Substitutions in a nanobody against a DUF1488 protein

The target was a DUF1488 domain-containing protein from Burkholderiaceae.

Target sequence: MNIIFPCLDDVSFEDGHAVFDAIVDGESVSCLVTESALSAASRVDHIIPKRDAFSIGQSTIFEAITRLIRTTPGVSVVLTWADLPIPSGLFS

Starting nanobody, numbered sequentially along the chain: EVQLVESGGGLVQPGRSLTLSCAASGFTSETDLFGWYRQAPGKQRELVAAILLGVAIYADSVKGRFTISRDNAKNSIYLQMNSLRPEDTALYYCARIVTLTRSSDRVWGQGTQVTVSS

Predicted structure:
Amino acid sequence: MNIIFPCLDDVSFEDGHAVFDAIVDGESVSCLVTESALSAASRVDHIIPKRDAFSIGQSTIFEAITRLIRTTPGVSVVLTWADLPIPSGLFS
Amino acid sequence: EVQLVESGGGLVQPGRSLTLSCAASGFTSETDLFGWYRQAPGKQRELVAAILLGVAIYADSVKGRFTISRDNAKNSIYLQMNSLRPEDTALYYCARIVTLTRSSDRVWGQGTQVTVSS
Repeated sequence: MNIIFPCLDDVSFEDGHAVFDAIVDGESVSCLVTESALSAASRVDHIIPKRDAFSIGQSTIFEAITRLIRTTPGVSVVLTWADLPIPSGLFS
Repeated sequence: EVQLVESGGGLVQPGRSLTLSCAASGFTSETDLFGWYRQAPGKQRELVAAILLGVAIYADSVKGRFTISRDNAKNSIYLQMNSLRPEDTALYYCARIVTLTRSSDRVWGQGTQVTVSS
């Protein structure tokens, strides 16, 4: 499975979400990264511009989308903070 | 400064329901992470549920039975507990989680006791 993600300049930021297409084995998969995913992936404790949050959390976001594509095939992906690795400090 | 006050605990029979409430006073942001924790006698405190921007996560032991929610207008966080079991008996705490990596940065309430017994 070959997945191609866009560069940051090709990511749209709409209504607090990041929106883009990933190319999966030559086919377009619509990706929506929710505000909760941006907040959790950037790991900042305050509000920052969504483009900055995406840039900080980019590797985390793309790794999580890759996992979702591999486990839940489809034409679209929606990423929330629940789909991200949860730090062990949260549990105790 | 934020203060948290839990309410809604009590003694209930197994299989019954309770709703816990957490009233926040002071400044909170919609991007604040809130959680419910519980501590049973002789055990470590554990996460029950957490909510961020309307999206919740749950401990495996409570999935499908408990629901966390936040009402921004009322500055309140809720835990709906259904199908209660004796092992849910604990002191339940509301927490505002300032950072994901340090538990010492959390703001805690005083707790509300839930006892599930025949």

All structures and outcomes described here were predicted by a structural model and have not been verified by measurement.

The first candidate carried V55W in CDR2 and was predicted to grip the target far more loosely than the starting design, which remained the reference (the best design so far). The valine had rested against target S36, T80 and W81, with its backbone hydrogen-bonded to W81. The tryptophan form could not be placed reliably, suggesting that the site had no room for so large a ring.

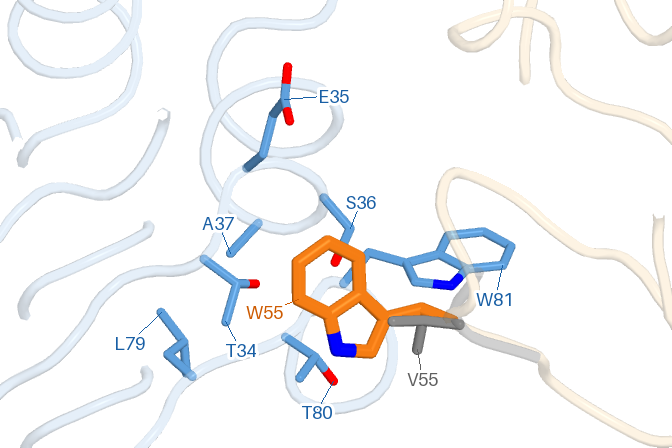
V55W overlaid on the earlier pose near target S36, T80 and W81, with the old side chain gray, the new one orange and target residues blue. Only one of the repeated predictions is pictured each time, with dashes for its possible hydrogen bonds; some don't hold up in repeat predictions, and the text doesn't count them.

With I97S and L100Y in CDR3, predicted binding improved. S97 gave up the isoleucine's contact with target L90. However, where L100 had met only target P87, the tyrosine also reached A40, W81 and I86 and hydrogen-bonded to the P85 backbone. Binder R45, T99 and T101 gained contacts too, while L47 and I57 each lost some packing. The tyrosine's reach was a plausible source of the gain, although neither substitution was made alone. This candidate became the reference.

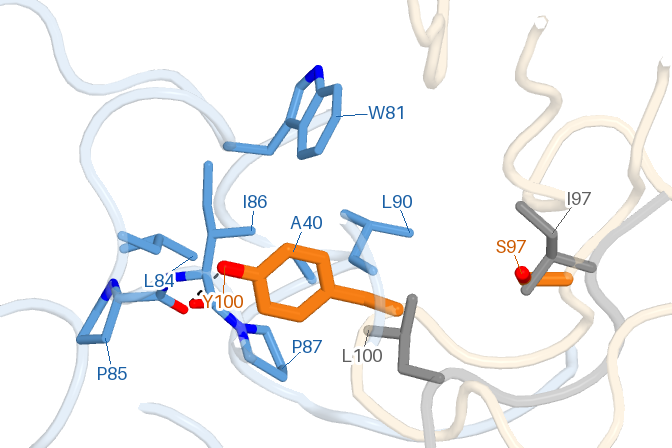
I97S and L100Y beside target W81, P85, P87 and L90.

The form combining Y100I and R106N performed far worse than the reference in the model, and no dependable complex emerged. It removed both the tyrosine that bonded to target P85 and the arginine that bonded to the backbone of target G89, so this comparison could not tell which mattered.

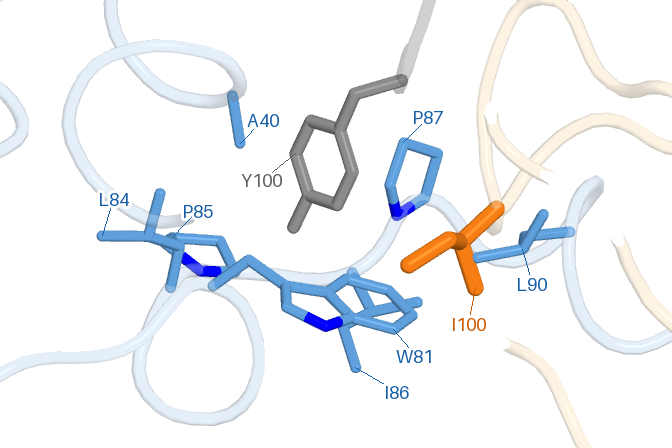
Y100I overlaid on the earlier pose near target W81, P85 and P87.

For L53H, V55M and R106T together, the prediction was a large loss in affinity. The original residues had touched target E35 and S36, the surface around W81, and G89, respectively. The candidate had no convincing placement, and the loss could not be assigned to any one substitution.

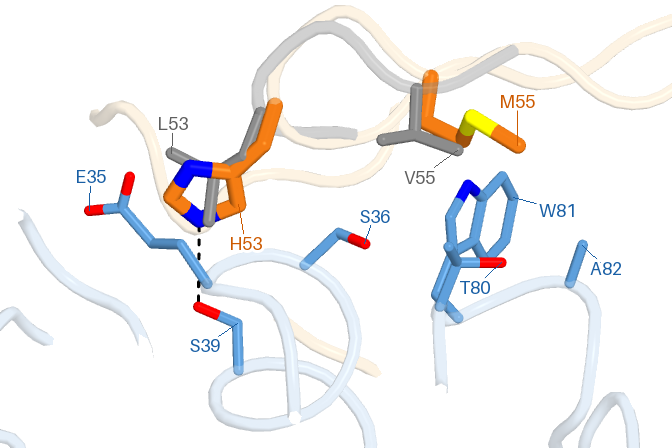
L53H and V55M near target E35, S36, T80 and W81.

Once R106N was made alone, the binder was expected to hold the target much more loosely. The hydrogen bond to target G89 disappeared, and binder framework residues Y37, R45 and L47 lost contacts with target F91 and S92. Asparagine was probably too short to reach this terminal loop, which the long, basic arginine may have helped to hold against the framework.

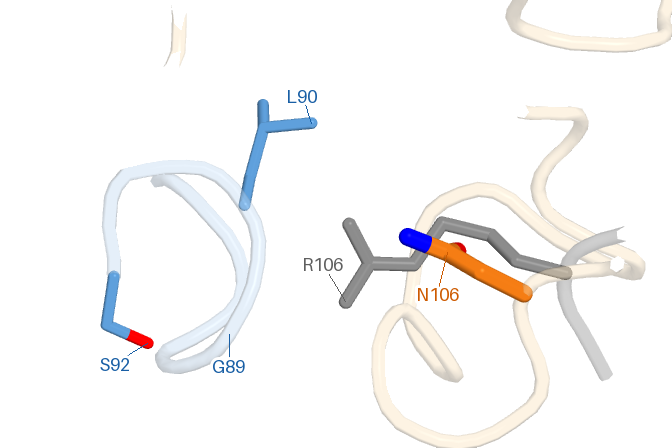
R106N beside target G89, L90 and S92.

Modelled binding improved under T99N in CDR3. The threonine had lain against target D45, whereas the asparagine met R43 and hydrogen-bonded to its backbone. An amide reaches farther than a threonine hydroxyl and can both donate and accept hydrogen bonds, which likely suited the exposed backbone of this loop. T99N was carried forward.

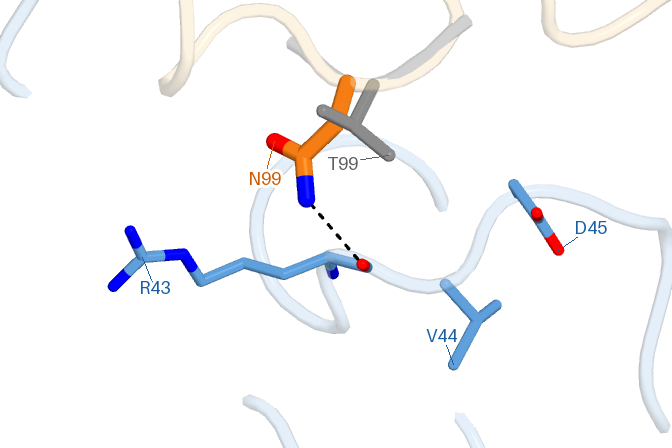
T99N beside target R43, V44 and D45.

The L33R form, altered in CDR1, fared far worse than the reference in the prediction. The leucine had nestled against target W81 and L90, and with arginine no reliable binding geometry was found. Burying a charge between these hydrophobic side chains was probably too costly.

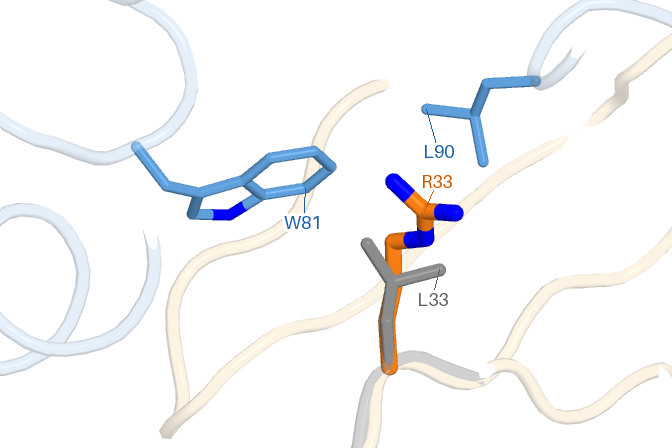
L33R overlaid on the earlier pose near target W81 and L90.

T31S probably made no real difference to computed affinity. The threonine had only grazed target S39, D45, H46 and I47, and the serine settled against I47. Losing a methyl group from so lightly engaged a residue seemed to matter little, and the reference kept T31.

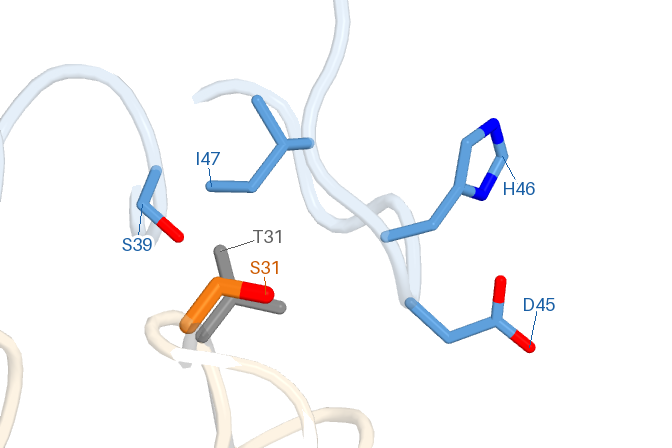
T31S near target S39, D45, H46 and I47.

With L53G and I57L in CDR2, the predicted grip was far looser. L57 kept the isoleucine's contacts with target W81 and A82, but G53 merely brushed target S36, where leucine had covered both E35 and S36. Binder Y100 also lost its bond to target P85 and traded I86 for L90. Removing the side chain at 53 was the likelier cause, though it was not tested separately.

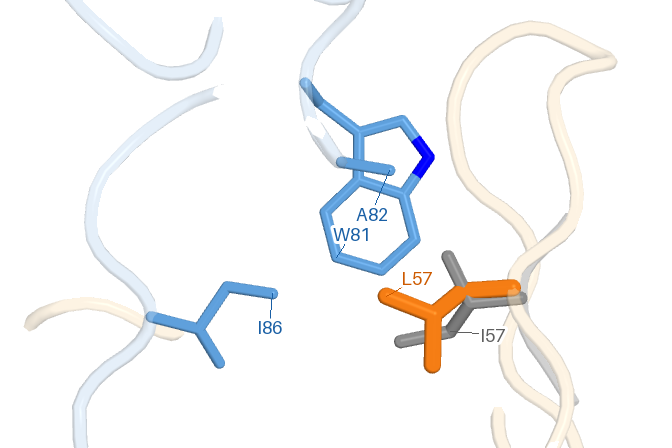
I57L beside target W81, A82 and I86.

Under I51Y, L52Q and I57R, predicted binding was severely impaired, and the model gave no trustworthy complex. Binder L52 and I57 had both pressed on target W81, while I51 scarcely reached it. Polar and charged groups may have spoiled the hydrophobic surroundings of W81, or the bulky tyrosine may have distorted CDR2.

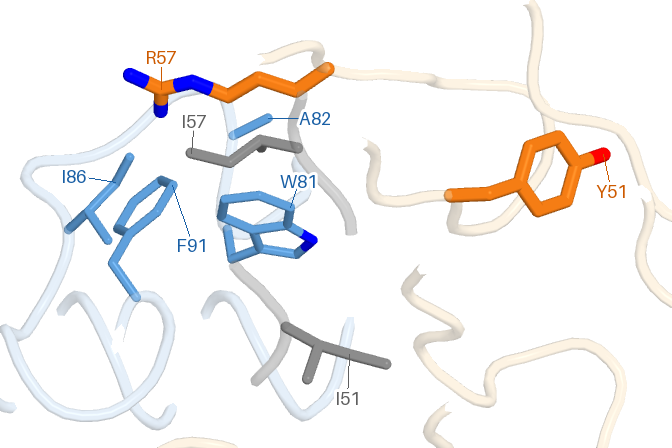
I51Y and I57R near target W81, A82, I86 and F91.

The L53M form performed better than the reference in the model and replaced it. Methionine kept the leucine's contacts with target E35 and S36 and extended to S39, a turn farther along the helix. Binder T31 also gained hydrogen bonds to the backbone of target D45 and H46. A longer, unbranched side chain apparently followed the helical surface more closely.

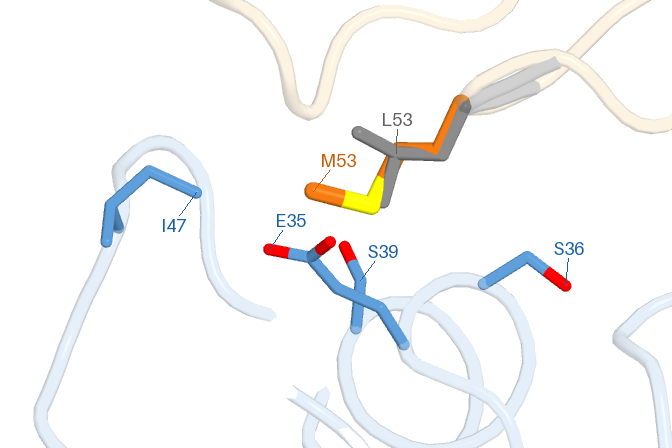
L53M beside target E35, S36 and S39.

For I57A, the prediction was a large drop in affinity. Alanine still touched target W81 but no longer reached A82. Farther away, binder T31 and L47 lost hydrogen bonds to target H46 and F91, and binder Y37 parted from target S92. In this background, the smaller side chain seemed to disturb the seating of the whole binder.

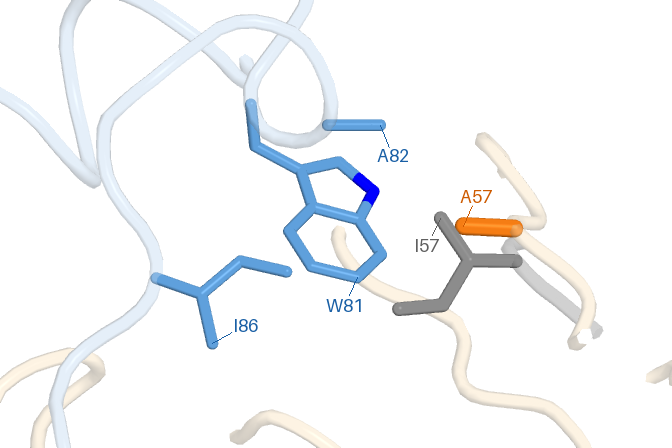
I57A beside target W81, A82 and I86.

Once A50W was made in CDR2, the binder was predicted to grip more loosely. Alanine had touched only target W81, and tryptophan added I86, L90 and F91. Yet binder E30, V55 and V98 lost contacts with target I47, T80 and D45, respectively. The ring may have acted as a wedge, gaining local packing at the expense of the wider fit.

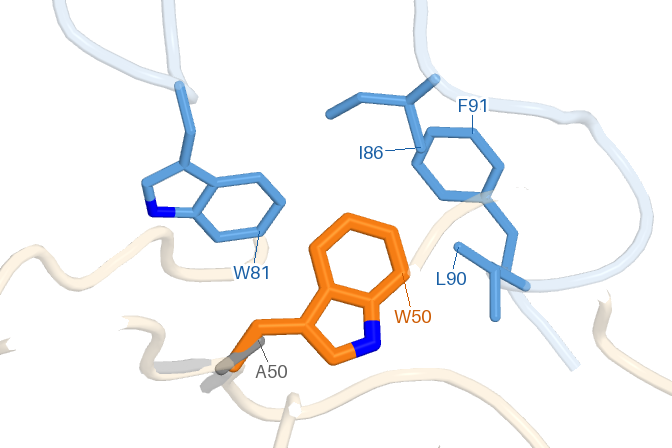
A50W among target W81, I86, L90 and F91.

Computed binding was preserved under Y100I alone. The tyrosine had contacted target A40, L84 and P87 and bonded to P85, whereas isoleucine lay against W81 and P87. Hydrophobic packing apparently sufficed here, which pointed to R106N as the damaging member of the earlier pair. The reference retained Y100.

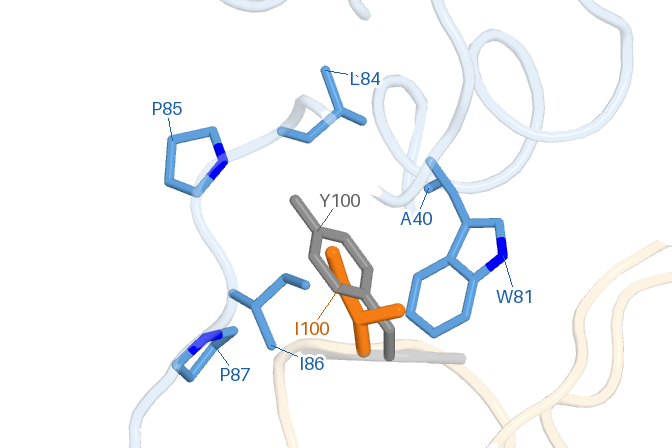
Y100I near target A40, W81, P85 and P87.

The candidate with T31N and N99T did worse than the reference in the prediction. N31 formed a hydrogen bond to target S39 but lacked the threonine's bonds to the D45 and H46 backbone. T99 returned to target D45 and gave up the bond to R43. That reversal agreed with the earlier gain from T99N, although T31N may also have contributed.

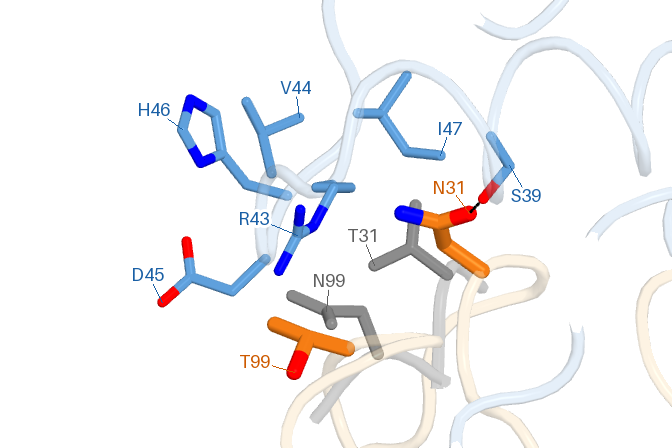
T31N and N99T near target S39, R43, D45 and H46.

L33D with N99Y gave a large expected loss in affinity, with no credible binding arrangement. Aspartate brought a charge to the position facing target W81 and L90, and tyrosine replaced the amide bonded to target R43. As with L33R, the result was consistent with a need for a hydrophobic residue at 33, but the share due to N99Y was unknown.

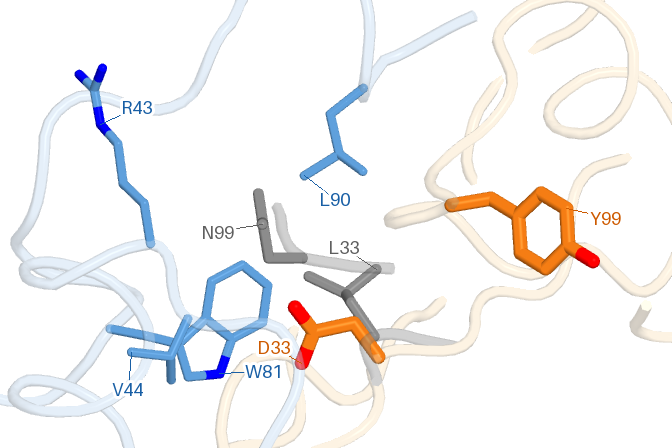
L33D and N99Y overlaid on the earlier pose near target R43, W81 and L90.

With V98L in CDR3, the binder was predicted to hold about as tightly as the reference. Valine had leaned on target D45, which leucine only skimmed, and binder T31 lost its bond to target H46. These contacts appeared to carry little weight, and V98 stayed.

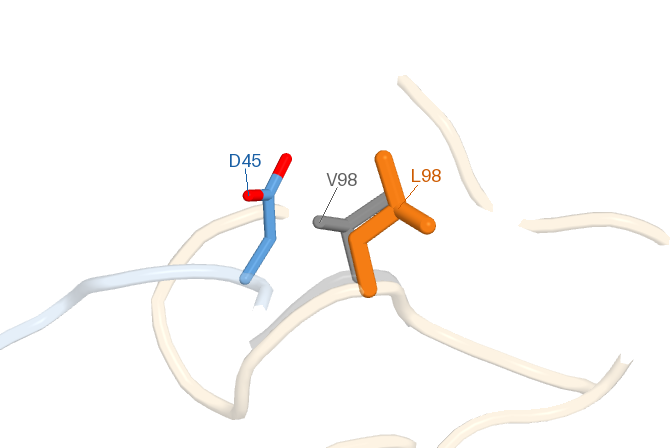
V98L beside target D45.

Modelled binding was impaired under M53H, Y100M and R102H. H53 stayed on target E35 and S36 and hydrogen-bonded to S39, while neither residue at 102 made a lasting contact. M100 lay against target A40, W81 and I86 without the bond to P85, and binder T31 and N99 lost bonds to target H46 and R43. These losses may together have outweighed the new bond, but no single substitution could be blamed.

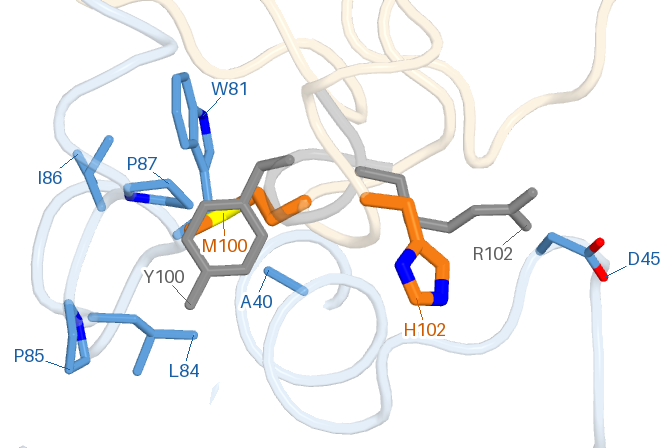
Y100M and R102H near target A40, D45, W81 and P85.

The form carrying I57A, R102P and R106K performed better than the reference in the model and took its place. P102 rested on target P87, where arginine had found no stable partner, and K106 bonded to the target backbone at L90 instead of G89. A57 again touched only W81. Binder L33 and Y37 gained packing against target F91, and binder S29 bonded to target D45, although Y37 let go of target L90 and S92 and T31 lost its bond to target H46. Because I57A alone had been strongly unfavorable, one or both CDR3 substitutions presumably compensated, perhaps by stiffening that loop or reseating the target's tail.

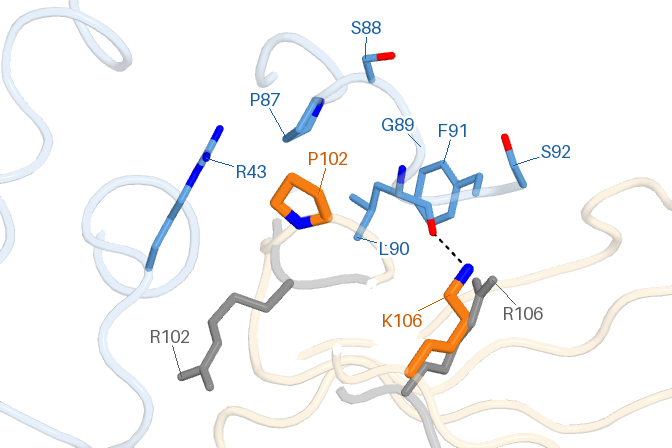
R102P and R106K near target P87, G89, L90 and F91.

This last candidate was the best overall, with a confidently modelled interface and far better predicted binding than the starting design. It carried L53M, I57A, I97S, T99N, L100Y, R102P and R106K.

Final sequence: EVQLVESGGGLVQPGRSLTLSCAASGFTSETDLFGWYRQAPGKQRELVAAILMGVAAYADSVKGRFTISRDNAKNSIYLQMNSLRPEDTALYYCARSVNYTPSSDKVWGQGTQVTVSS

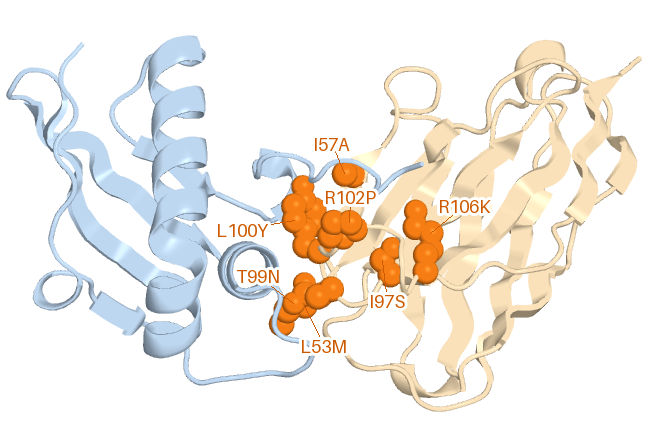
The final complex, with the target pale blue, the binder pale orange and side chains that differ from the start as orange spheres.

Taken together, the predictions favored a binder that surrounded target W81 with well-fitted hydrophobic side chains, supplied here by L33, A50, L52, V55, A57 and Y100. They disfavored charge at binder position 33 and tryptophan at 50 or 55, even where it added contacts. Position 100 accepted tyrosine or isoleucine, and methionine served best at 53, along the target helix. At 57, isoleucine was preferred to alanine as a single choice, and alanine succeeded only alongside P102 and K106.

Around this core, the predictions favored polar residues able to reach the backbone of the target's loops: a small hydroxyl-bearing residue at binder position 31 near target D45, asparagine at 99 near target R43, and a long, basic side chain at 106 for target G89 or L90. Shortening position 106 to asparagine was a change to avoid.